Scientist: An exposed methionine on the target lies between the contact helices of our 66-residue minibinder. The target is an ArnR1-like winged helix-turn-helix domain-containing protein from Nitrosocosmicus.

Target sequence: MNRAFTNKNGNSAYLKVAITEPISIACMDGALFSDICICVQRTIPTAELIVRNYLFHLINGLLISYKGAMKLYFVTSRGLDALELIYYQRERRSTSYTDLVLKLE

Starting binder: MSEEEFRAVMKRLTETARLYVNGKLTDEQKEELLKAIDKYSEEDAKRFKRAFKFLLKKFLKEKENQ

Backbone model:
Amino acid sequence: MNRAFTNKNGNSAYLKVAITEPISIACMDGALFSDICICVQRTIPTAELIVRNYLFHLINGLLISYKGAMKLYFVTSRGLDALELIYYQRERRSTSYTDLVLKLE
Amino acid sequence: MSEEEFRAVMKRLTETARLYVNGKLTDEQKEELLKAIDKYSEEDAKRFKRAFKFLLKKFLKEKENQ
């Protein structure tokens, strides 16, 4: 289930669930960018630039917040709701997990 | 719920999950935390209980990979 809405002006972002999930889990108790990259790499090899792009979109979508003074990324309450839906869909769907995307405006 | 309060609860859940997985917390202490989050709204309590389950799975996987 996708918690994002289509942006009428075409600024939608489509994020693979397989990358979004480990990012969100890494940020549960606050994470440095380097920590996020390590967590994601353990799950699915992903270039640093791609992780940075994902974080940009997740922050814009209010699923992750960045606290610059601490240089930490935190999952928001909305991001936690999205993570729950991702996990629920993975457990219930017969289709490949890698086919799922999260659409963000 | 304020962002500050949300962050404080998430920090406490994380600390509790880590201690529990590493055998440094009793079942009673874990249940005491879970009971304490019932003071929040039904929506927030549900969110926090699910967050706790995610954290347990995360730390169990990390422990198994040691």
């Amino acid at each position: 289930m996708n918690r994002a809405f289509t942006n009428k002006n075409g600024n939608s972002a489509y994020l693979k669930v397989a990358i979004t999930e480990p990012i969100s889990i890494a940020c549960m108790d606050g994470a440095l960018f380097s920590d996020i990259c390590i967590c994601v790499q353990r799950t699915i090899p992903t270039a640093e630039l791609i992780v940075r792009n994902y974080l940009f979109h997740l922050i814009n979508g209010l699923l992750i917040s960045y606290k610059g003074a601490m240089k930490l990324y935190f999952v928001t309450s909305r991001g936690l709701d999205a993570l729950e839906l991702i996990y629920y869909q993975r457990e219930r769907r017969s289709t490949s997990y890698t086919d799922l995307v999260l659409k963000l405006e | 719920m304020s962002e500050e309060e949300f962050r404080a609860v998430m920090k406490r859940l994380t600390e509790t999950a880590r201690l529990y997985v590493n055998g440094k917390l009793t079942d009673e202490q874990k249940e005491e935390l879970l009971k304490a989050i019932d003071k929040y709204s039904e929506e927030d309590a549900k969110r926090f209980k699910r967050a706790f389950k995610f954290l347990l799975k995360k730390f169990l996987k990390e422990k198994e990979n040691q």

Colleague: That methionine is M28, and the binder reaches it with helices 1 and 3. Every structure and effect here is a computer prediction, with nothing measured in a lab. Mutated residues are always the binder's, and their partners are the target's. Each step is compared with the working design, the best so far.

Scientist: In helix 1, R7 lies against F74 and hydrogen-bonds to V75's backbone. In helix 3, K58 touches I25. With R7H and K58L, is the complex more or less stable?

Colleague: Far more stable, as predicted, so both are kept. H7 retains F74 and hydrogen-bonds to S65, while L58 reaches I25 and Y87. Leucine probably suits that greasy patch better than a charged lysine, though the mutations share the credit.

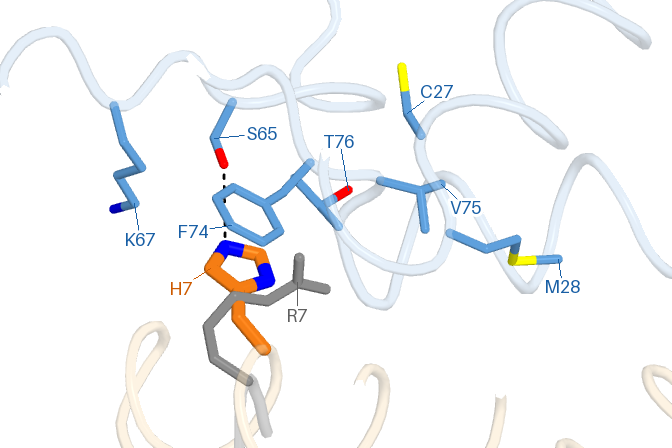
R7H near the target's S65, F74 and V75, with the old side chain gray, the new one orange and target residues blue. Here and below, any dashes link polar atoms that lie close in one sampled model; a bond that most other predictions lack is treated as absent in the text.

Scientist: In helix 3, F54 spans M28, L80, L83, E84, Y87 and Y88, while K61 grazes Y87. Where does F54L with K61E stand?

Colleague: Ahead in predicted binding, and both carry forward. L54 covers just L83, E84 and Y87, but E61 forms a salt bridge with R90. That charge pairing may outweigh the smaller footprint.

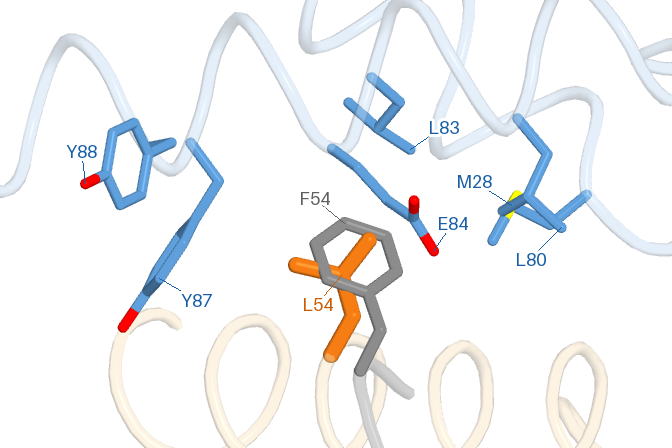
F54L with the target's M28, L80, L83, E84, Y87 and Y88.

Scientist: H7 rests on F74, and L54 on L83, E84 and Y87. Do H7F and L54I push affinity up or down?

Colleague: Sharply down, in the model. F7 touches K67 and F74, but I54 keeps only E84. Isoleucine branches close to the backbone, which may spoil the fit that leucine achieves.

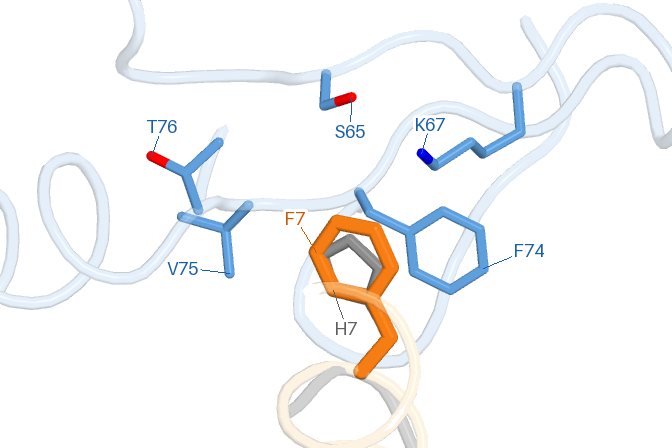
H7F beside the target's K67 and F74.

Scientist: In helix 1, F6 covers T76, S77 and L80. In helix 3, L55 meets M28. How does binding shift with F6R and L55A?

Colleague: Predicted binding shifts far downward. R6 only brushes S77, and A55 hardly reaches M28. Losing the ring's broad nonpolar face is a plausible cause, though it isn't isolated.

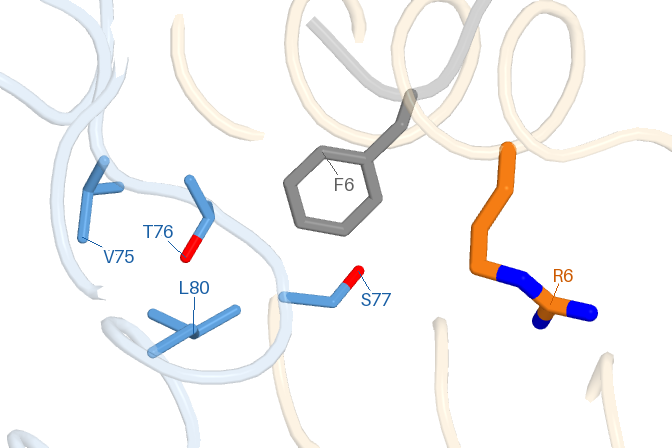
F6R near the target's T76, S77 and L80.

Scientist: R50, in helix 3, pairs with E84, and L58 contacts I25 and Y87. Would R50K with L58K make the complex more or less stable?

Colleague: Much less stable, by prediction. K50 touches E84 without the salt bridge, and K58 loses Y87. Lysine keeps arginine's charge but lacks its forked hydrogen-bonding tip, which may matter here.

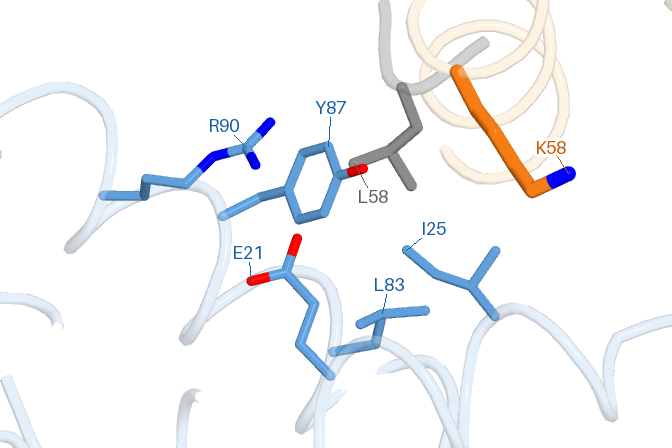
L58K near the target's I25 and Y87.

Scientist: R47, in helix 3, hydrogen-bonds to S77 and pairs with D81. L54 sits against L83, E84 and Y87. Where does R47L with L54M stand?

Colleague: Far behind the working design in the predictions. M54 keeps the same partners, whereas L47 trades its polar links for contact with L80. I suspect that trade, even though the binder's R50 picks up D81.

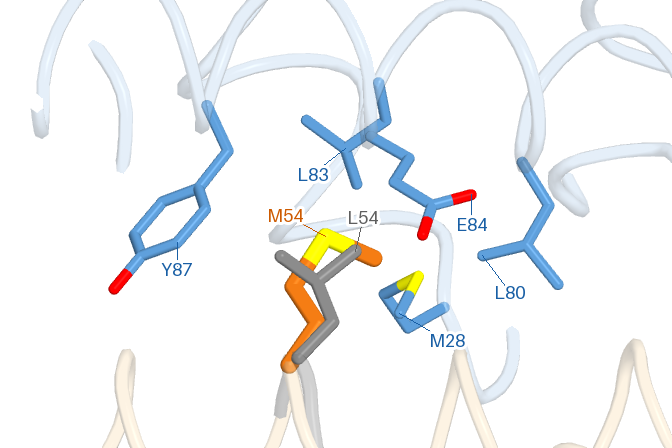
L54M among the target's L83, E84 and Y87.

Scientist: K11, in helix 1, touches D29. K57, in helix 3, leans on Y87. Do K11D and K57S move affinity up or down?

Colleague: Steeply down, as modelled, with no reliable placement of the binder. Aspartate could repel D29, and serine may be too short for Y87, but there are no dependable contacts to check.

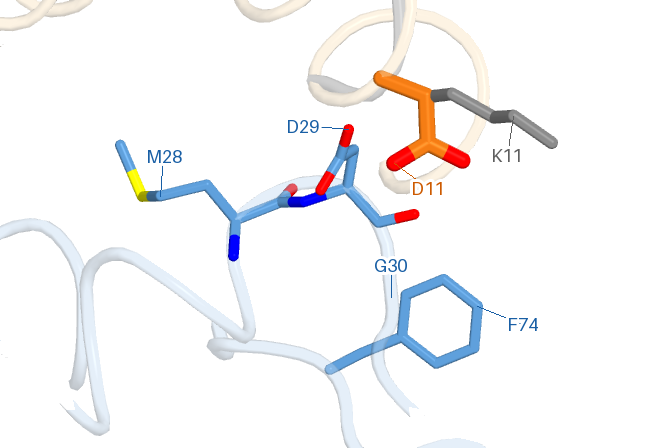
K11D laid onto the earlier design's pose, near the target's D29 and F74.

Scientist: Take R50, paired with E84, and L58, against I25 and Y87. How does binding shift with R50Y and L58M?

Colleague: Strongly downward, computationally. The binder changes position: Y50 occupies L83, E84 and Y87, its neighbour L54 moves toward M28, and M58 keeps only I25. The tyrosine seems to displace L54 while giving up a salt bridge.

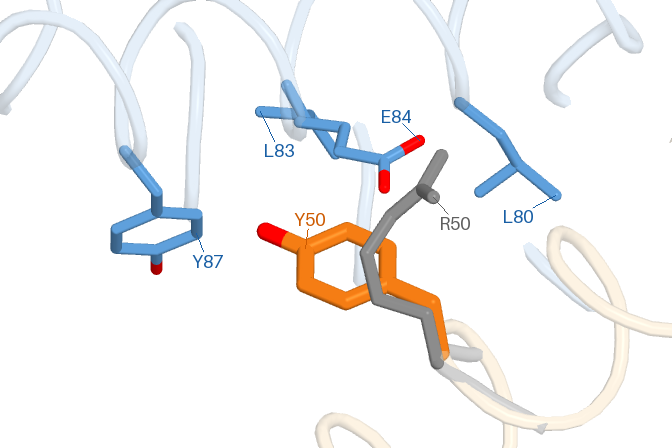
R50Y near the target's L83, E84 and Y87, with the old binder laid onto the new pose.

Scientist: In helix 1, M10 touches M28 and L80, and T14 touches D29. Is the complex more or less stable with M10Y and T14E?

Colleague: Predicted stability is far lower, and the binder's position becomes uncertain. A rigid ring might not fit where flexible methionine does, and glutamate might repel D29, but both ideas are conjecture.

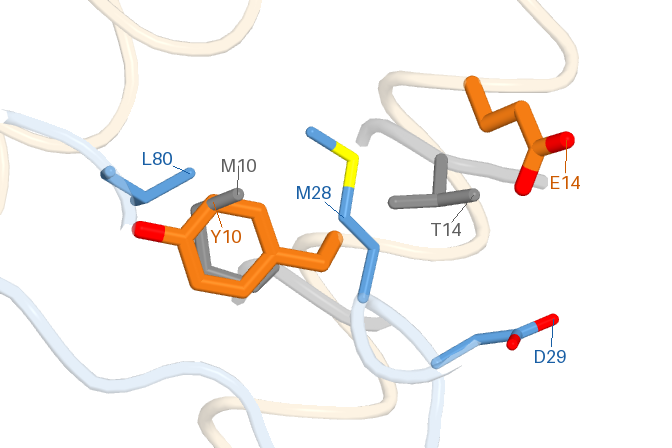
M10Y and T14E near the target's M28, D29 and L80.

Scientist: L54 has L83, E84 and Y87, while F59, also in helix 3, skims I25. Where does L54I with F59W stand?

Colleague: Behind, in computed binding. I54 holds only Y87, and W59 finds no consistent partner. Isoleucine again covers less of the target than leucine, a likely contributor.

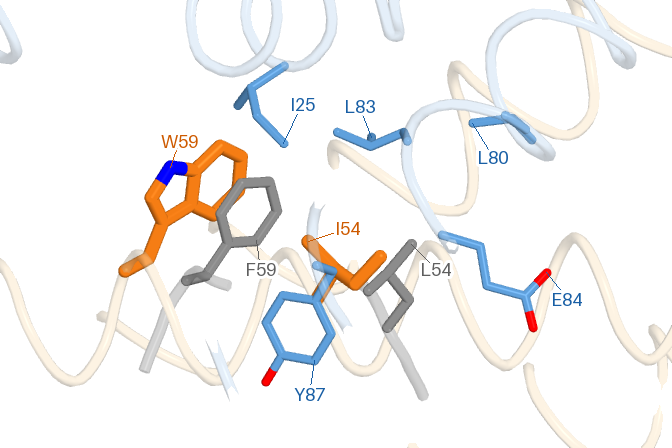
L54I and F59W with the target's I25, L83, E84 and Y87.

Scientist: E3, in helix 1, hydrogen-bonds to S65 and pairs with K67. E61 pairs with R90. Do E3D and E61Y push affinity up or down?

Colleague: Expected affinity goes far down. The shorter D3 keeps K67 but misses S65, and Y61 lies against R90 with no charge to offer. Both reach and charge may count at these ends of the interface.

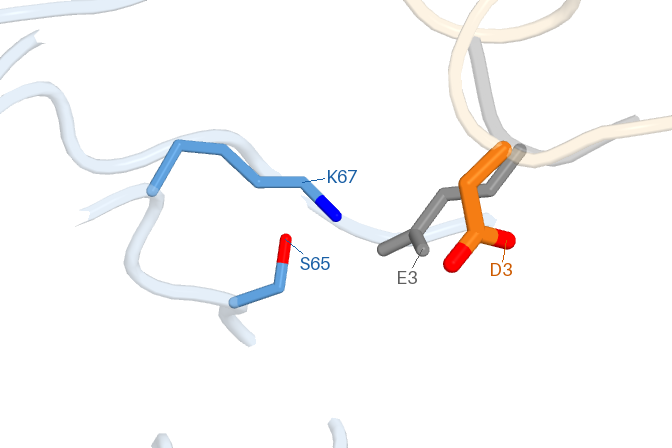
E3D beside the target's S65 and K67.

Scientist: H7 contacts F74, and L58 contacts I25 and Y87. How does binding shift with H7R and L58V?

Colleague: Downward, in the prediction. V58 keeps both partners. R7 keeps F74 but brings positive charge close to K67, and the binder's E3 loses S65 and K67. Repulsion may be disturbing that corner.

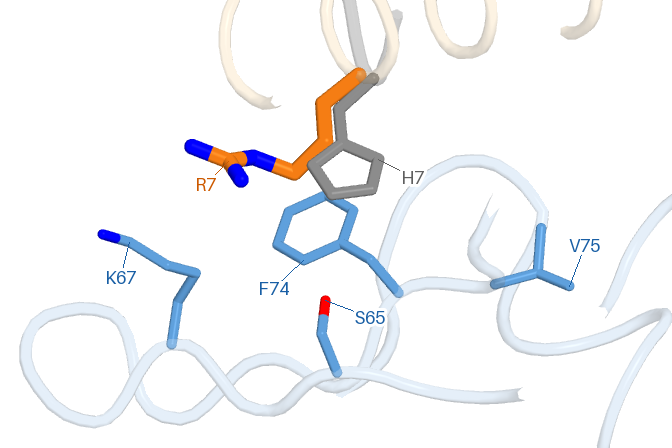
H7R near the target's S65, K67 and F74.

Scientist: F6 covers T76, S77 and L80, and L54 meets L83, E84 and Y87. Would F6R with L54R give a more or less stable complex?

Colleague: Far less stable, says the model, which cannot settle on a binding position. Putting charges in place of nonpolar side chains on both helices probably makes those surfaces costly to bury.

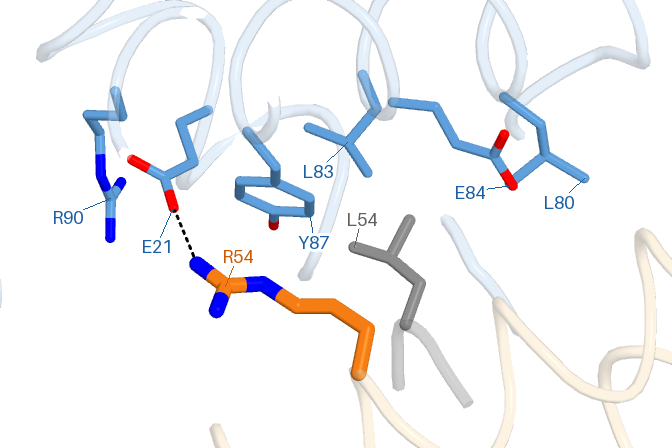
L54R near the target's L83, E84 and Y87.

Scientist: T14 touches D29, while K53, in helix 3, has no regular partner. Where does T14V with K53D stand?

Colleague: Ahead in predicted binding, so both join the working design. V14 keeps D29 and adds M28, and the binder's K57 gains a hydrogen bond to Y88. Swapping a hydroxyl for a methyl plausibly suits the methionine. D53 still has no partner, though it could help indirectly by reducing repulsion among the binder's positive side chains.

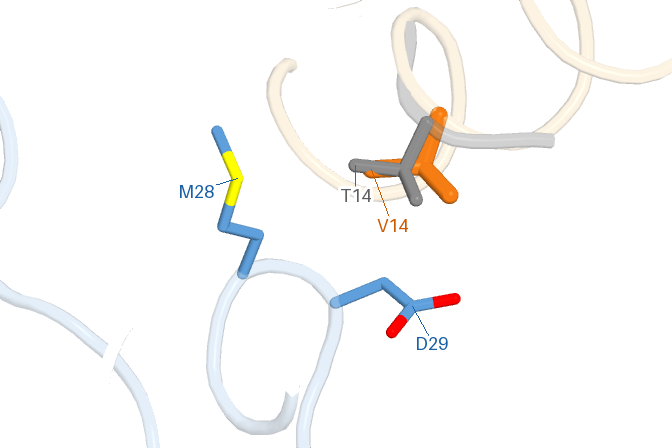
T14V beside the target's M28 and D29.

Scientist: F6 now rests on T76 and S77. K57 touches Y87 and hydrogen-bonds to Y88. Do F6Q and K57L send affinity up or down?

Colleague: A long way down, as computed. Q6 has no lasting contact, and L57 keeps Y87 but cannot hydrogen-bond to Y88. Either loss could be responsible.

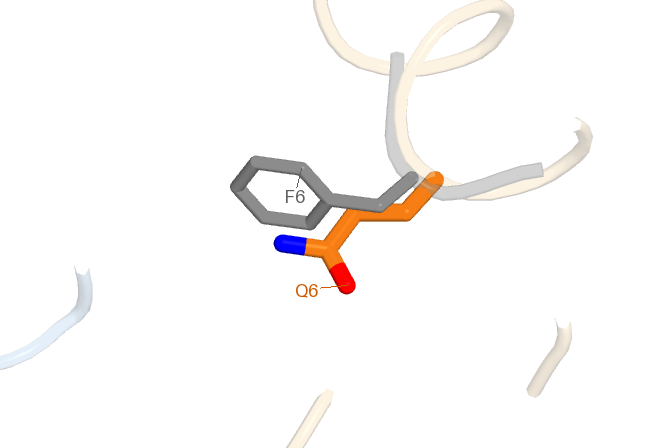
F6Q with the old binder laid onto the new pose and no target residue close enough to draw.

Scientist: H7 meets F74, and L55 meets M28. How does binding shift, if at all, with H7I and L55S?

Colleague: Predicted binding stays about level, and the working design stands. I7 retains F74, S55 scarcely reaches M28, and the binder's R18 pairs with D29. Unless gains mask losses, neither H7 nor L55 is essential, which points toward F6R in the earlier step with L55A.

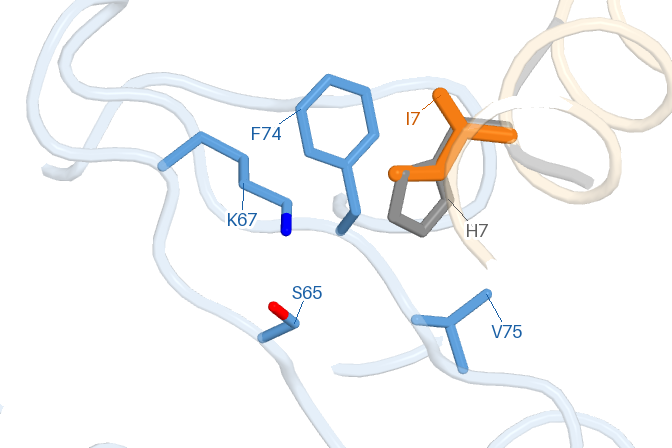
H7I beside the target's F74.

Scientist: E3 engages S65 and K67, and F6 lies on T76 and S77. With E3Q and F6Y, is the complex more or less stable?

Colleague: Much less stable in the model. Q3 hydrogen-bonds to K67 without a salt bridge, and Y6 swaps its packing for a hydrogen bond to S77's backbone. The binder's M10 also loses M28, and its R47 loses L80 and D81, so these small changes seem to unsettle the wider interface.

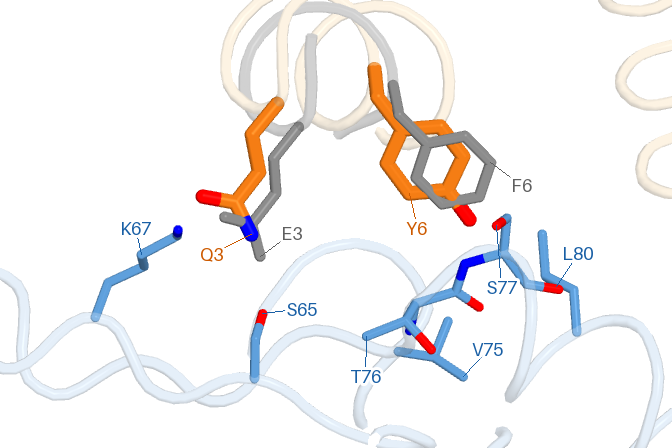
F6Y and E3Q near the target's S65, K67, T76 and S77.

Scientist: F6 has T76 and S77, and L58 has I25 and Y87. Where does F6L with L58M stand?

Colleague: Far behind, by prediction. L6 keeps only T76, and M58 only I25. Both remain nonpolar, so shape probably matters as well as greasiness.

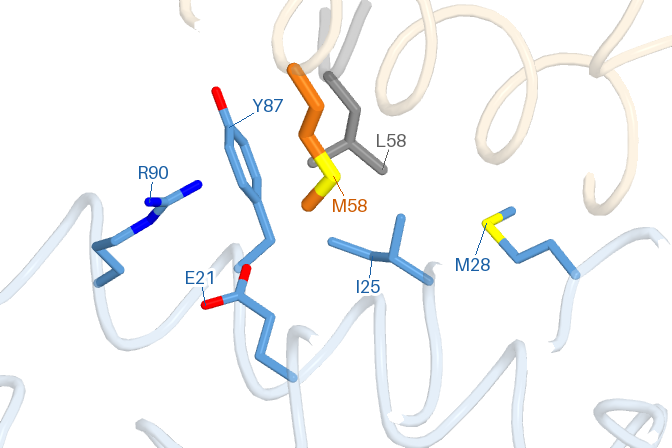
L58M near the target's I25 and Y87.

Scientist: R47 touches S77 and L80 and pairs with D81, while L58 bridges I25 and Y87. Do R47H and L58M push affinity up or down?

Colleague: Modelled affinity goes sharply down. H47 offers D81 only a hydrogen bond, and M58 again misses Y87. Histidine is shorter than arginine and mostly uncharged, which may suit this acidic spot poorly.

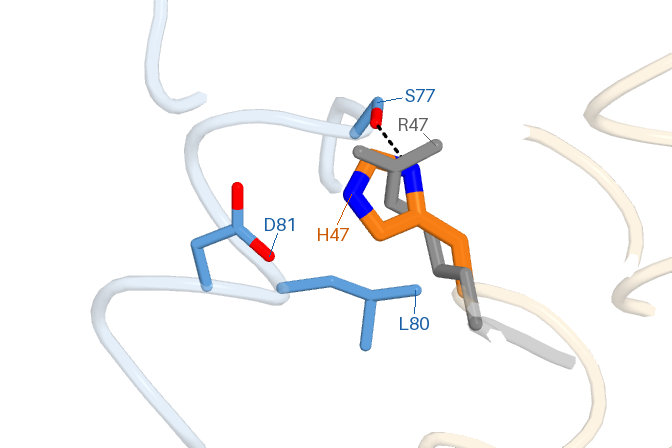
R47H near the target's S77, L80 and D81.

Scientist: Which design comes out best overall?

Colleague: The one carrying R7H, T14V, K53D, F54L, K58L and K61E. It is predicted to bind far better than the start, with a confidently modelled interface.

Its sequence: MSEEEFHAVMKRLVETARLYVNGKLTDEQKEELLKAIDKYSEEDAKRFKRAFDLLLKLFLEEKENQ

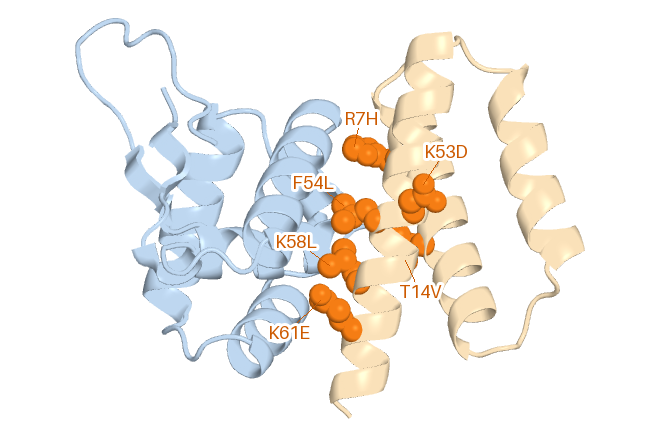
The whole final complex, with the target pale blue, the binder pale orange and side chains that differ from the start as orange spheres.

Scientist: What does this target want from a binder?

Colleague: The predictions favor a nonpolar centre bordered by matched charges, though paired mutations leave each position's share uncertain. On helix 1, that means phenylalanine at 6 against the target's T76 and S77, with methionine at 10 and valine at 14 against its M28. On helix 3, it means leucines at 54 and 58 along the target's L83, Y87 and I25.

Around that centre, they favor glutamate at 3 for the target's K67, arginines at 47 and 50 for its D81 and E84, lysine at 57 for its Y87 and Y88, and glutamate at 61 for its R90. Position 7 appears to accept histidine or isoleucine, and 55 seems tolerant.

They argue against charges at binder positions 6, 54 and 58, acids facing the target's D29, and arginine at 7 beside its K67. Even conservative swaps deserve caution when they shorten a polar side chain or reshape a nonpolar one.